Interviewer: The target is T-lymphocyte surface antigen Ly-9-like, from Perciformes, possibly just one domain of it: MEKLTGFLLLLAALNFALAQDEVTPTYFKDGGELTLDVRPPPPEPLYNILWIINGNLVAEWIKDQVTGSVLVPLTYYRPFNGRTTLDVTTGRLVINNMTKADMGLYSVEVNNKVQNERYNAVLMKEVPQPEVVAPETCSPALDNCTLTCDADTTDAGPVTYSWKMGDGEWKESGKEMTITCRIKNPVSEKESTP

The starting antibody Fv, numbered sequentially along each chain, is: VH: QVQLQESGPGLVKPSETLSLTCAVSGYSISNGYSLGWIRQPPGKGLEWIGSIYSSRIIHYNPSLKSRVTISVDTSKNQFSLKLSSVTAADTAVYYCAGGIGFSQRFDNWGQGTLVTVSS VL: QSVLTQPPSVSAAPGQKVTISCSGSSSDLEFSGFSWYQQLPGTAPKLLIYDDDKRPSGIPDRFSGSKSGTSATLGITGLQTGDEADYYCGTEDSSNTLVFGGGTKLEIK

The two are predicted to dock like this:
């Protein structure tokens, strides 16, 4: 009895700590789309939804839980009107034509309960066009020649690099006459030309 | 129908805190309802003090913000105004007003209550 | 904070029409919805127009509203002696600060 009670209190404290505010980084490119979900998935059915950025309304919809009558119709607030949609069944928010001004902390309230998951929307640059660069001393006859996937990735990080030979699979490569590299980040990818 | 009624002292001494309560009937103030405090000095125009939307989102007139507190009691369906450090310039009729939706357009008004700031 | 400017007074005879202007001082008001309120002597304000041109239920269609840029206009036709009141425009800026005009006294002669 005593050990079970202590264990249950510990589990309750751990669940309370895990239910603290969680901020998820969410990346978008300039002019791109941002999609935010309600997490955890709503227990259903939804009768009110309020999306908020930095303490201001983005979108809302309010229905009387008992009668089903719409009290506040689906409404989008500036500057999000005209480029935003809210799915009242799932609570999913989609914002198009994202700009630097739209960065910030997004949160949602459903059925009068503020959701624990919050989203930090952060602008990320697309990766640049990479080029395969070799030292002047490299020639096709050399067994070992170090190639570089050259690109200015300032403000586009973190990035990952991949290589392929000709039309083959992407892999960490050996020496070839036709070699392609790829730069990838969470919002974009680009390949060098052969 | 939605009805609003102000209550509170009609006389407040300078430097003290003006306190008013607005009782709302016929609509839950937590269900997408905007509530505002507006005042009108005798013979003068309307001045917005602050608002609360759906018992959650509060906005204050920047010129009064340092002295104003708006609060709600959702169990009583009431919202309240506190204005600290009052002077004679705070003498006015105080209205509570409300309307459905986030936009601050008020289609329901209380009768108003005169608050006089005097020694 | 934005400013809404109204003429201090207007006058007209019964049966005529009148317009009341409301001029905004800031481009911050360009996308704001305007409201108009009537205040009869000794009474609380009453909403006449919201969202620039919409009437609440029970407001007769002889009251009309319009907006151009950051300015709004209230129109009243078929003037009656009971229309003698103070009229206020109101709108909110992008920070949700509500601003009222200084009011216009309508006199019916």

Designer: All structures and outcomes here are computed rather than measured, with each mutation's effect inferred from a prediction of the interface.

Interviewer: The first trial is VH Y53T + VH I100Y. Y53, in CDR-H2, lies against target L57 and E60 and hydrogen-bonds to E60, while I100, in CDR-H3, grazes target L71 and V72. Does the pair make the binder stick better?

Designer: No, predicted binding is far worse, and no reliable pose emerges. Threonine is probably too short to replace the tyrosine's contacts, though either mutation could be responsible.

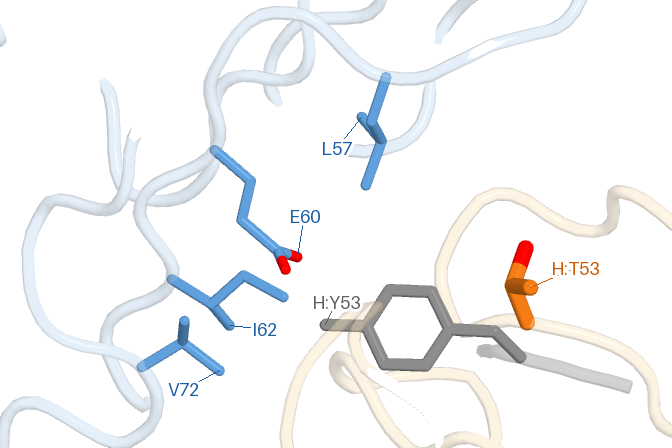
VH Y53T near target L57, E60, I62 and V72, with the old side chain gray, the new one orange and target residues blue. Throughout, dashed lines are the polar contacts of just the one model drawn; the text follows the consensus of the predictions, so the two can differ.

Interviewer: In VH Y27L + VL S94Y, the old residues just brush target L71 and R78, respectively. Is binding better, or not?

Designer: Not better; it's predicted to be worse. The binder's placement becomes uncertain, and such faint original contacts don't explain the loss.

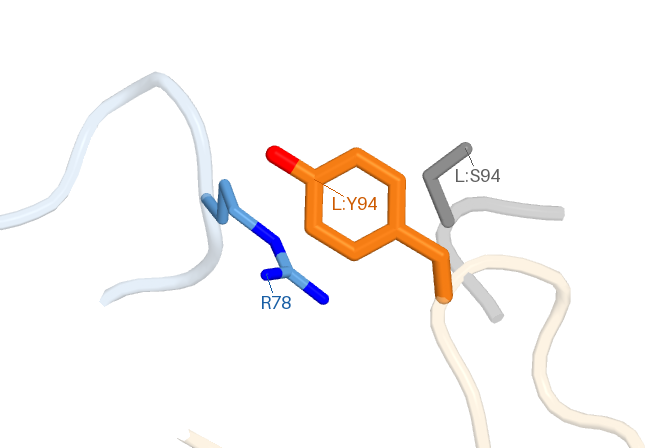
VL S94Y beside target R78.

Interviewer: VH Y53W + VL S32Y changes the tyrosine on target L57 and E60, along with a serine at the fringe of target R78. What is the consequence for binding?

Designer: Reduced binding is predicted, without a dependable pose. Tryptophan is aromatic but bulkier and lacks the hydroxyl, so it may suit E60 poorly. The VL mutation could also contribute.

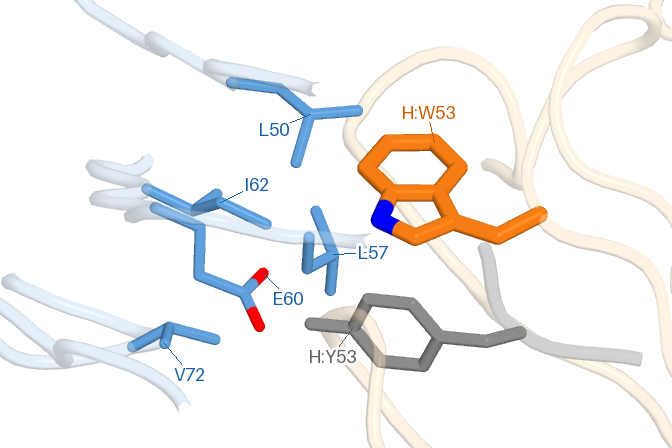
VH Y53W among target L50, L57, E60, I62 and V72.

Interviewer: VH G32 lightly touches target I62 and V72, and VL N96 skims target N56. Does VH G32I + VL N96S strengthen binding?

Designer: No, it weakens predicted binding and leaves the pose unresolved. A branched side chain might crowd the glycine's space or restrict its loop, but I can't separate that from shortening the asparagine.

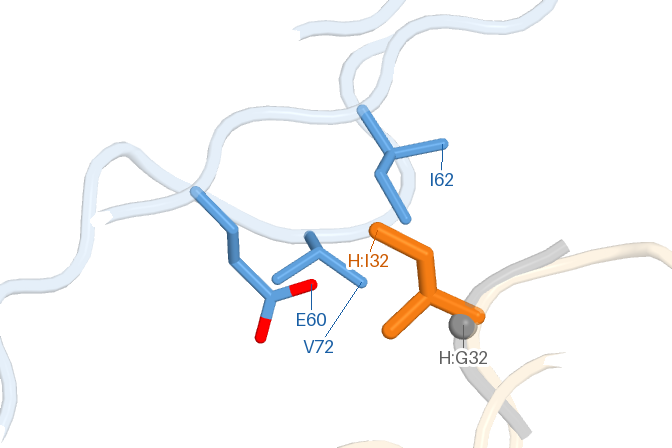
VH G32I, laid onto the parent's pose, near target E60, I62 and V72.

Interviewer: VH Y53R alone replaces the ring that contacts target L57 and E60. Is that better, or not?

Designer: It's worse in the prediction, with no trustworthy placement. Arginine could in principle pair with glutamate, so positive charge apparently cannot substitute for a suitably sized ring with a hydrogen-bonding tip.

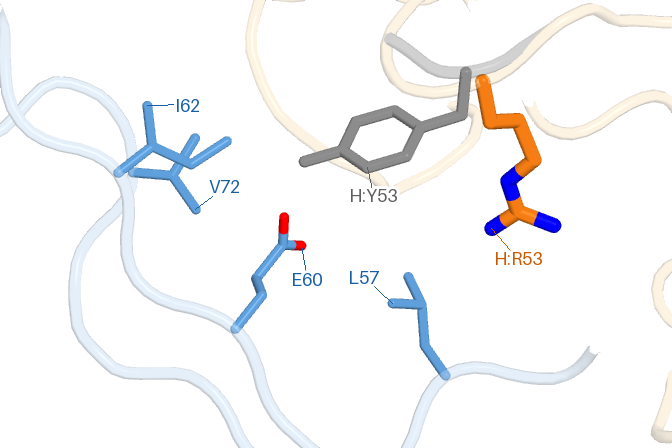
VH Y53R, laid onto the parent's pose, near target L57, E60, I62 and V72.

Interviewer: VH F102, in CDR-H3, rests against target L57 and Y77. How would you summarise the effect of VH F102L?

Designer: Reduced predicted binding, and an uncertain pose. Leucine is still hydrophobic, which suggests that these two strand residues need the broad, flat face of a ring.

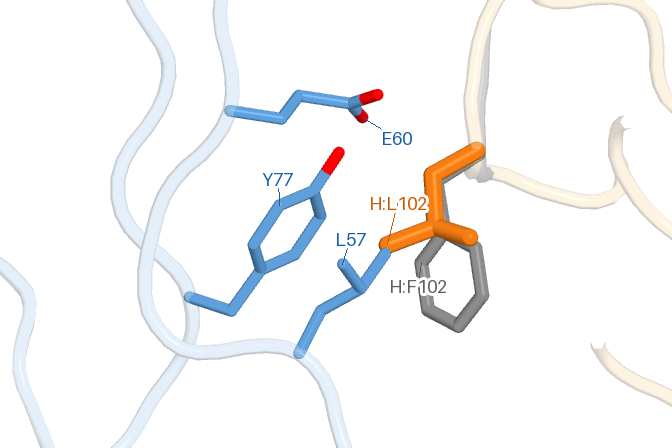
VH F102L, laid onto the parent's pose, beside target L57, E60 and Y77.

Interviewer: Next is VL D28N + VL L29I, in CDR-L1. D28 grazes target R78, and L29 has no consistent contact. Does the binder hold on more tightly?

Designer: No, predicted binding stays roughly where it was. Neither new residue keeps a contact with the target, so these conservative changes probably sit too far out to matter. The parent is still the starting design.

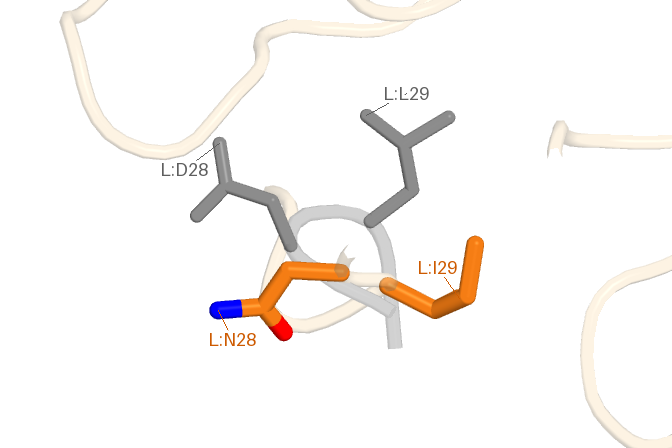
VL D28N + VL L29I, with the old binder laid onto the new pose and no target residue close enough to draw.

Interviewer: VH N31D + VH Y53T alters an asparagine lying against target L71 and the tyrosine on target L57 and E60. Better, or not?

Designer: Far worse, by prediction, with no settled pose. Both pairs containing Y53T fall steeply, which casts suspicion on it without isolating it. Placing a charge beside the nonpolar L71 might cost something too.

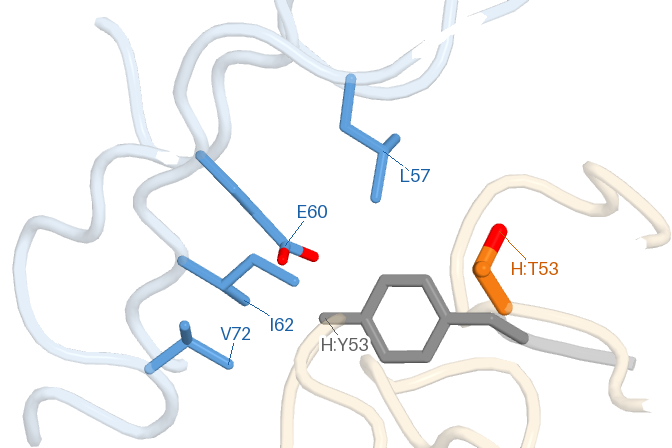
VH Y53T with target L57, E60, I62 and V72.

Interviewer: What does VH F102P do, replacing the ring on target L57 and Y77 with proline?

Designer: It greatly reduces predicted binding, and the pose is unreliable. Proline removes the aromatic face and the backbone NH while constraining the loop, which may explain a larger loss than with leucine.

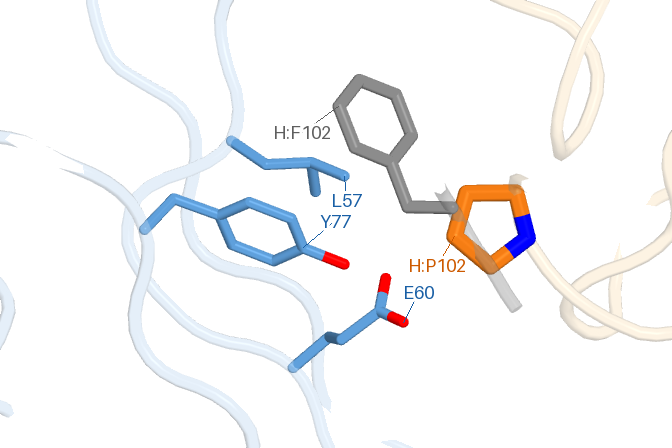
VH F102P near target L57, E60 and Y77.

Interviewer: VH F102Y adds a hydroxyl to that same ring on target L57 and Y77. Does it make the binder stick better?

Designer: Yes, it improves predicted binding and becomes the parent. Y102 keeps both packing partners, and its backbone hydrogen-bonds to target E60. VH Y53 gains contact with target L50. VH R56 trades its packing on target E109 for I52 and hydrogen-bonds to target S107. The tyrosine seems to preserve the aromatic fit while seating the loops a little differently, though no bond from its hydroxyl is evident.

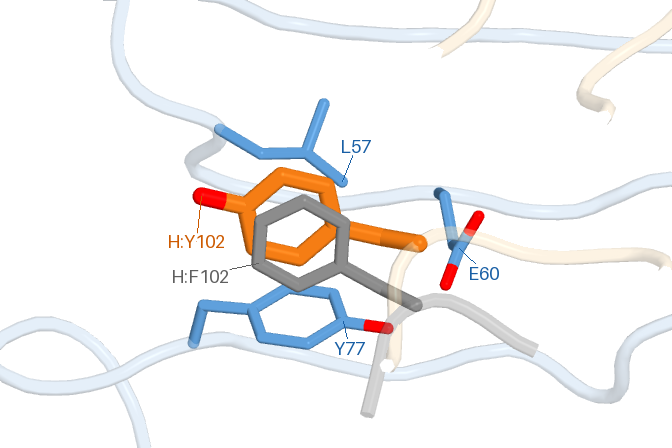
VH F102Y with target L57, E60 and Y77.

Interviewer: In this parent, VH I100 leans on target L71, and VL D28 makes no lasting contact. Is binding better after VH I100R + VL D28N, or not?

Designer: Better, the prediction says, and both mutations carry forward. R100 still lies against L71, plausibly through its long hydrocarbon stem, while N28 stays clear of the target. VH Y102 gains a hydrogen bond to target N56, although VH R56 loses its bond to target S107 and VH I57 comes off target L57. The arginine is the likelier contributor, being in contact, but no trial tests it alone.

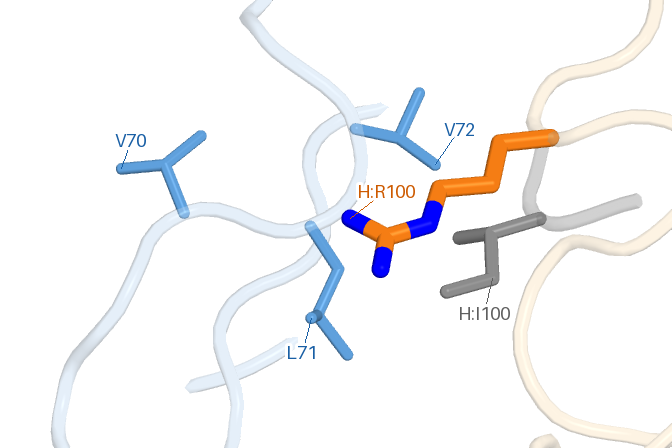
VH I100R beside target V70, L71 and V72.

Interviewer: VH Y102 now contacts target L57 and Y77, and hydrogen-bonds to target N56 and, through its backbone, E60. What follows from VH Y102N?

Designer: Greatly reduced predicted binding. The pose shifts, and N102 retains only Y77, touching it and hydrogen-bonding to it. VH Y27 and R100 both leave target L71. New contacts form, including VH N31 with target L71 and VH R56 with target L50, but apparently don't compensate. As with leucine and proline, the missing aromatic ring is the likely problem.

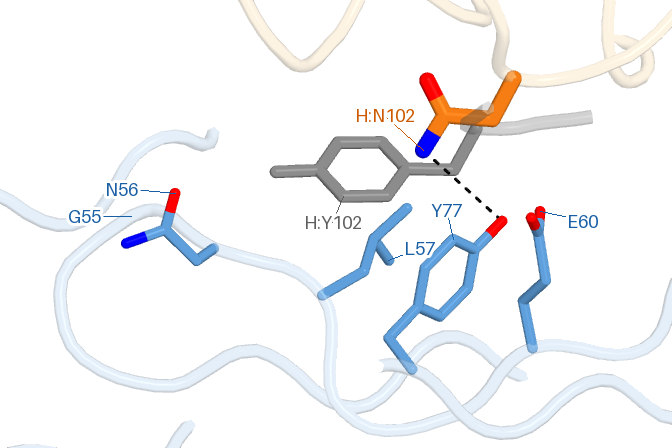
VH Y102N among target G55, N56, L57, E60 and Y77.

Interviewer: Consider VH Y53H + VH R56K. Y53 sits on target L57 and hydrogen-bonds to E60, while R56 forms a salt bridge with target E109. Does this improve binding?

Designer: No, predicted binding gets worse, and the binder adopts a different pose. H53 still bonds to E60 but loses L57, and K56 hydrogen-bonds to target Y77 instead of pairing with E109. Keeping a ring and a positive charge seems insufficient without the original shapes, though I can't divide the loss between the two mutations.

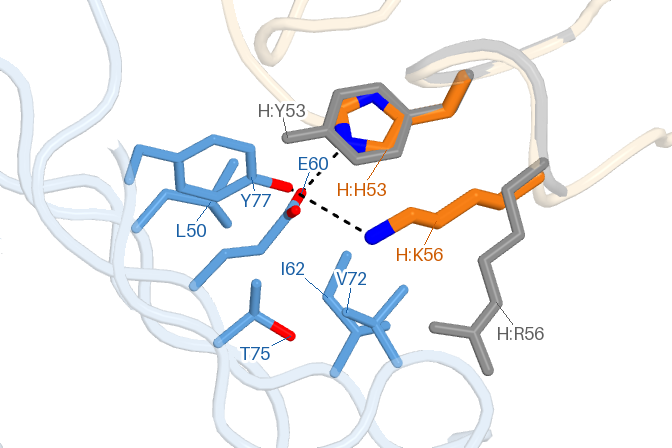
VH Y53H + VH R56K, with the old binder laid onto the new pose, near target L50, E60, I62, V72, T75 and Y77.

Interviewer: In VH S54H + VL F31W, the serine has no regular target contact, and the phenylalanine just reaches target R78. Better, or not?

Designer: Better in the prediction, so both are kept. H54 settles against target L50 and hydrogen-bonds to target E109, while W31 still only grazes R78. VH Y53 packs against target E60, VH I57 returns to target L57, and the backbone of VL E92 bonds to target R78. Histidine plausibly reaches a mixed nonpolar and acidic patch that serine cannot, but the tryptophan may share the credit.

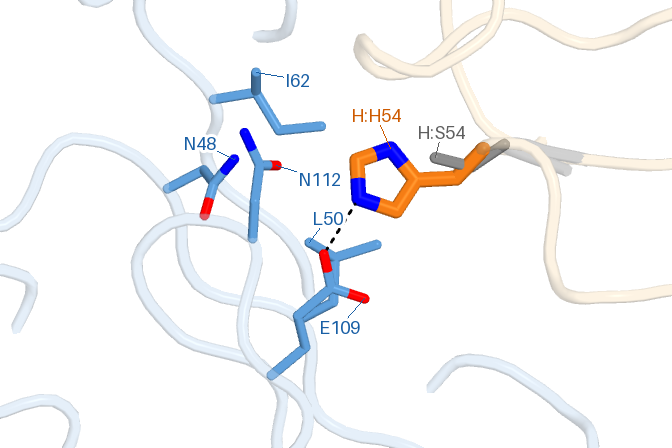
VH S54H near target N48, L50, I62, E109 and N112.

Interviewer: Which design is best overall?

Designer: That one, carrying VH S54H + VH I100R + VH F102Y + VL D28N + VL F31W. Its modelled interface is confident, and its predicted binding is far better than the start's. The sequence is: VH: QVQLQESGPGLVKPSETLSLTCAVSGYSISNGYSLGWIRQPPGKGLEWIGSIYHSRIIHYNPSLKSRVTISVDTSKNQFSLKLSSVTAADTAVYYCAGGRGYSQRFDNWGQGTLVTVSS VL: QSVLTQPPSVSAAPGQKVTISCSGSSSNLEWSGFSWYQQLPGTAPKLLIYDDDKRPSGIPDRFSGSKSGTSATLGITGLQTGDEADYYCGTEDSSNTLVFGGGTKLEIK

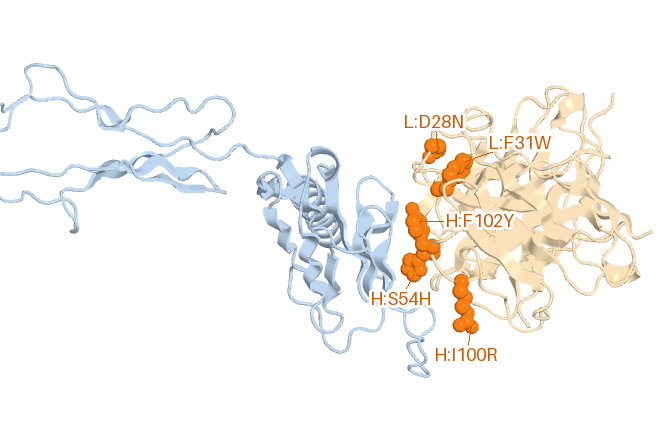
The whole final complex, with the target pale blue, the binder pale orange and the side chains that differ from the start as orange spheres.

Interviewer: What does this target want from a binder?

Designer: The predictions favor two tyrosines around target L57 and E60. VH Y102 covers target L57 and Y77 and hydrogen-bonds to N56, E60 and the backbone of L57. VH Y53 contacts target L57 and bonds to E60, and every variant replacing it fares worse, though most carry a second mutation.

Nearby, they favor hydrogen-bond donors for target E109: VH H54, which also covers target L50, and VH R56, which supplies the salt bridge and touches target V114. Nonpolar surface matches the hydrophobic residues, with VH I57 on target I52 and L57, and VH Y27 and R100 on target L71. VH H59 and VL N96 add hydrogen bonds to target N56, and the backbones of VL E92 and D93 hold target R78.

The predictions argue against losing the aromatic ring at VH 102 or exchanging VH Y53, and, less firmly, against bulk at VH G32 or lysine at VH 56.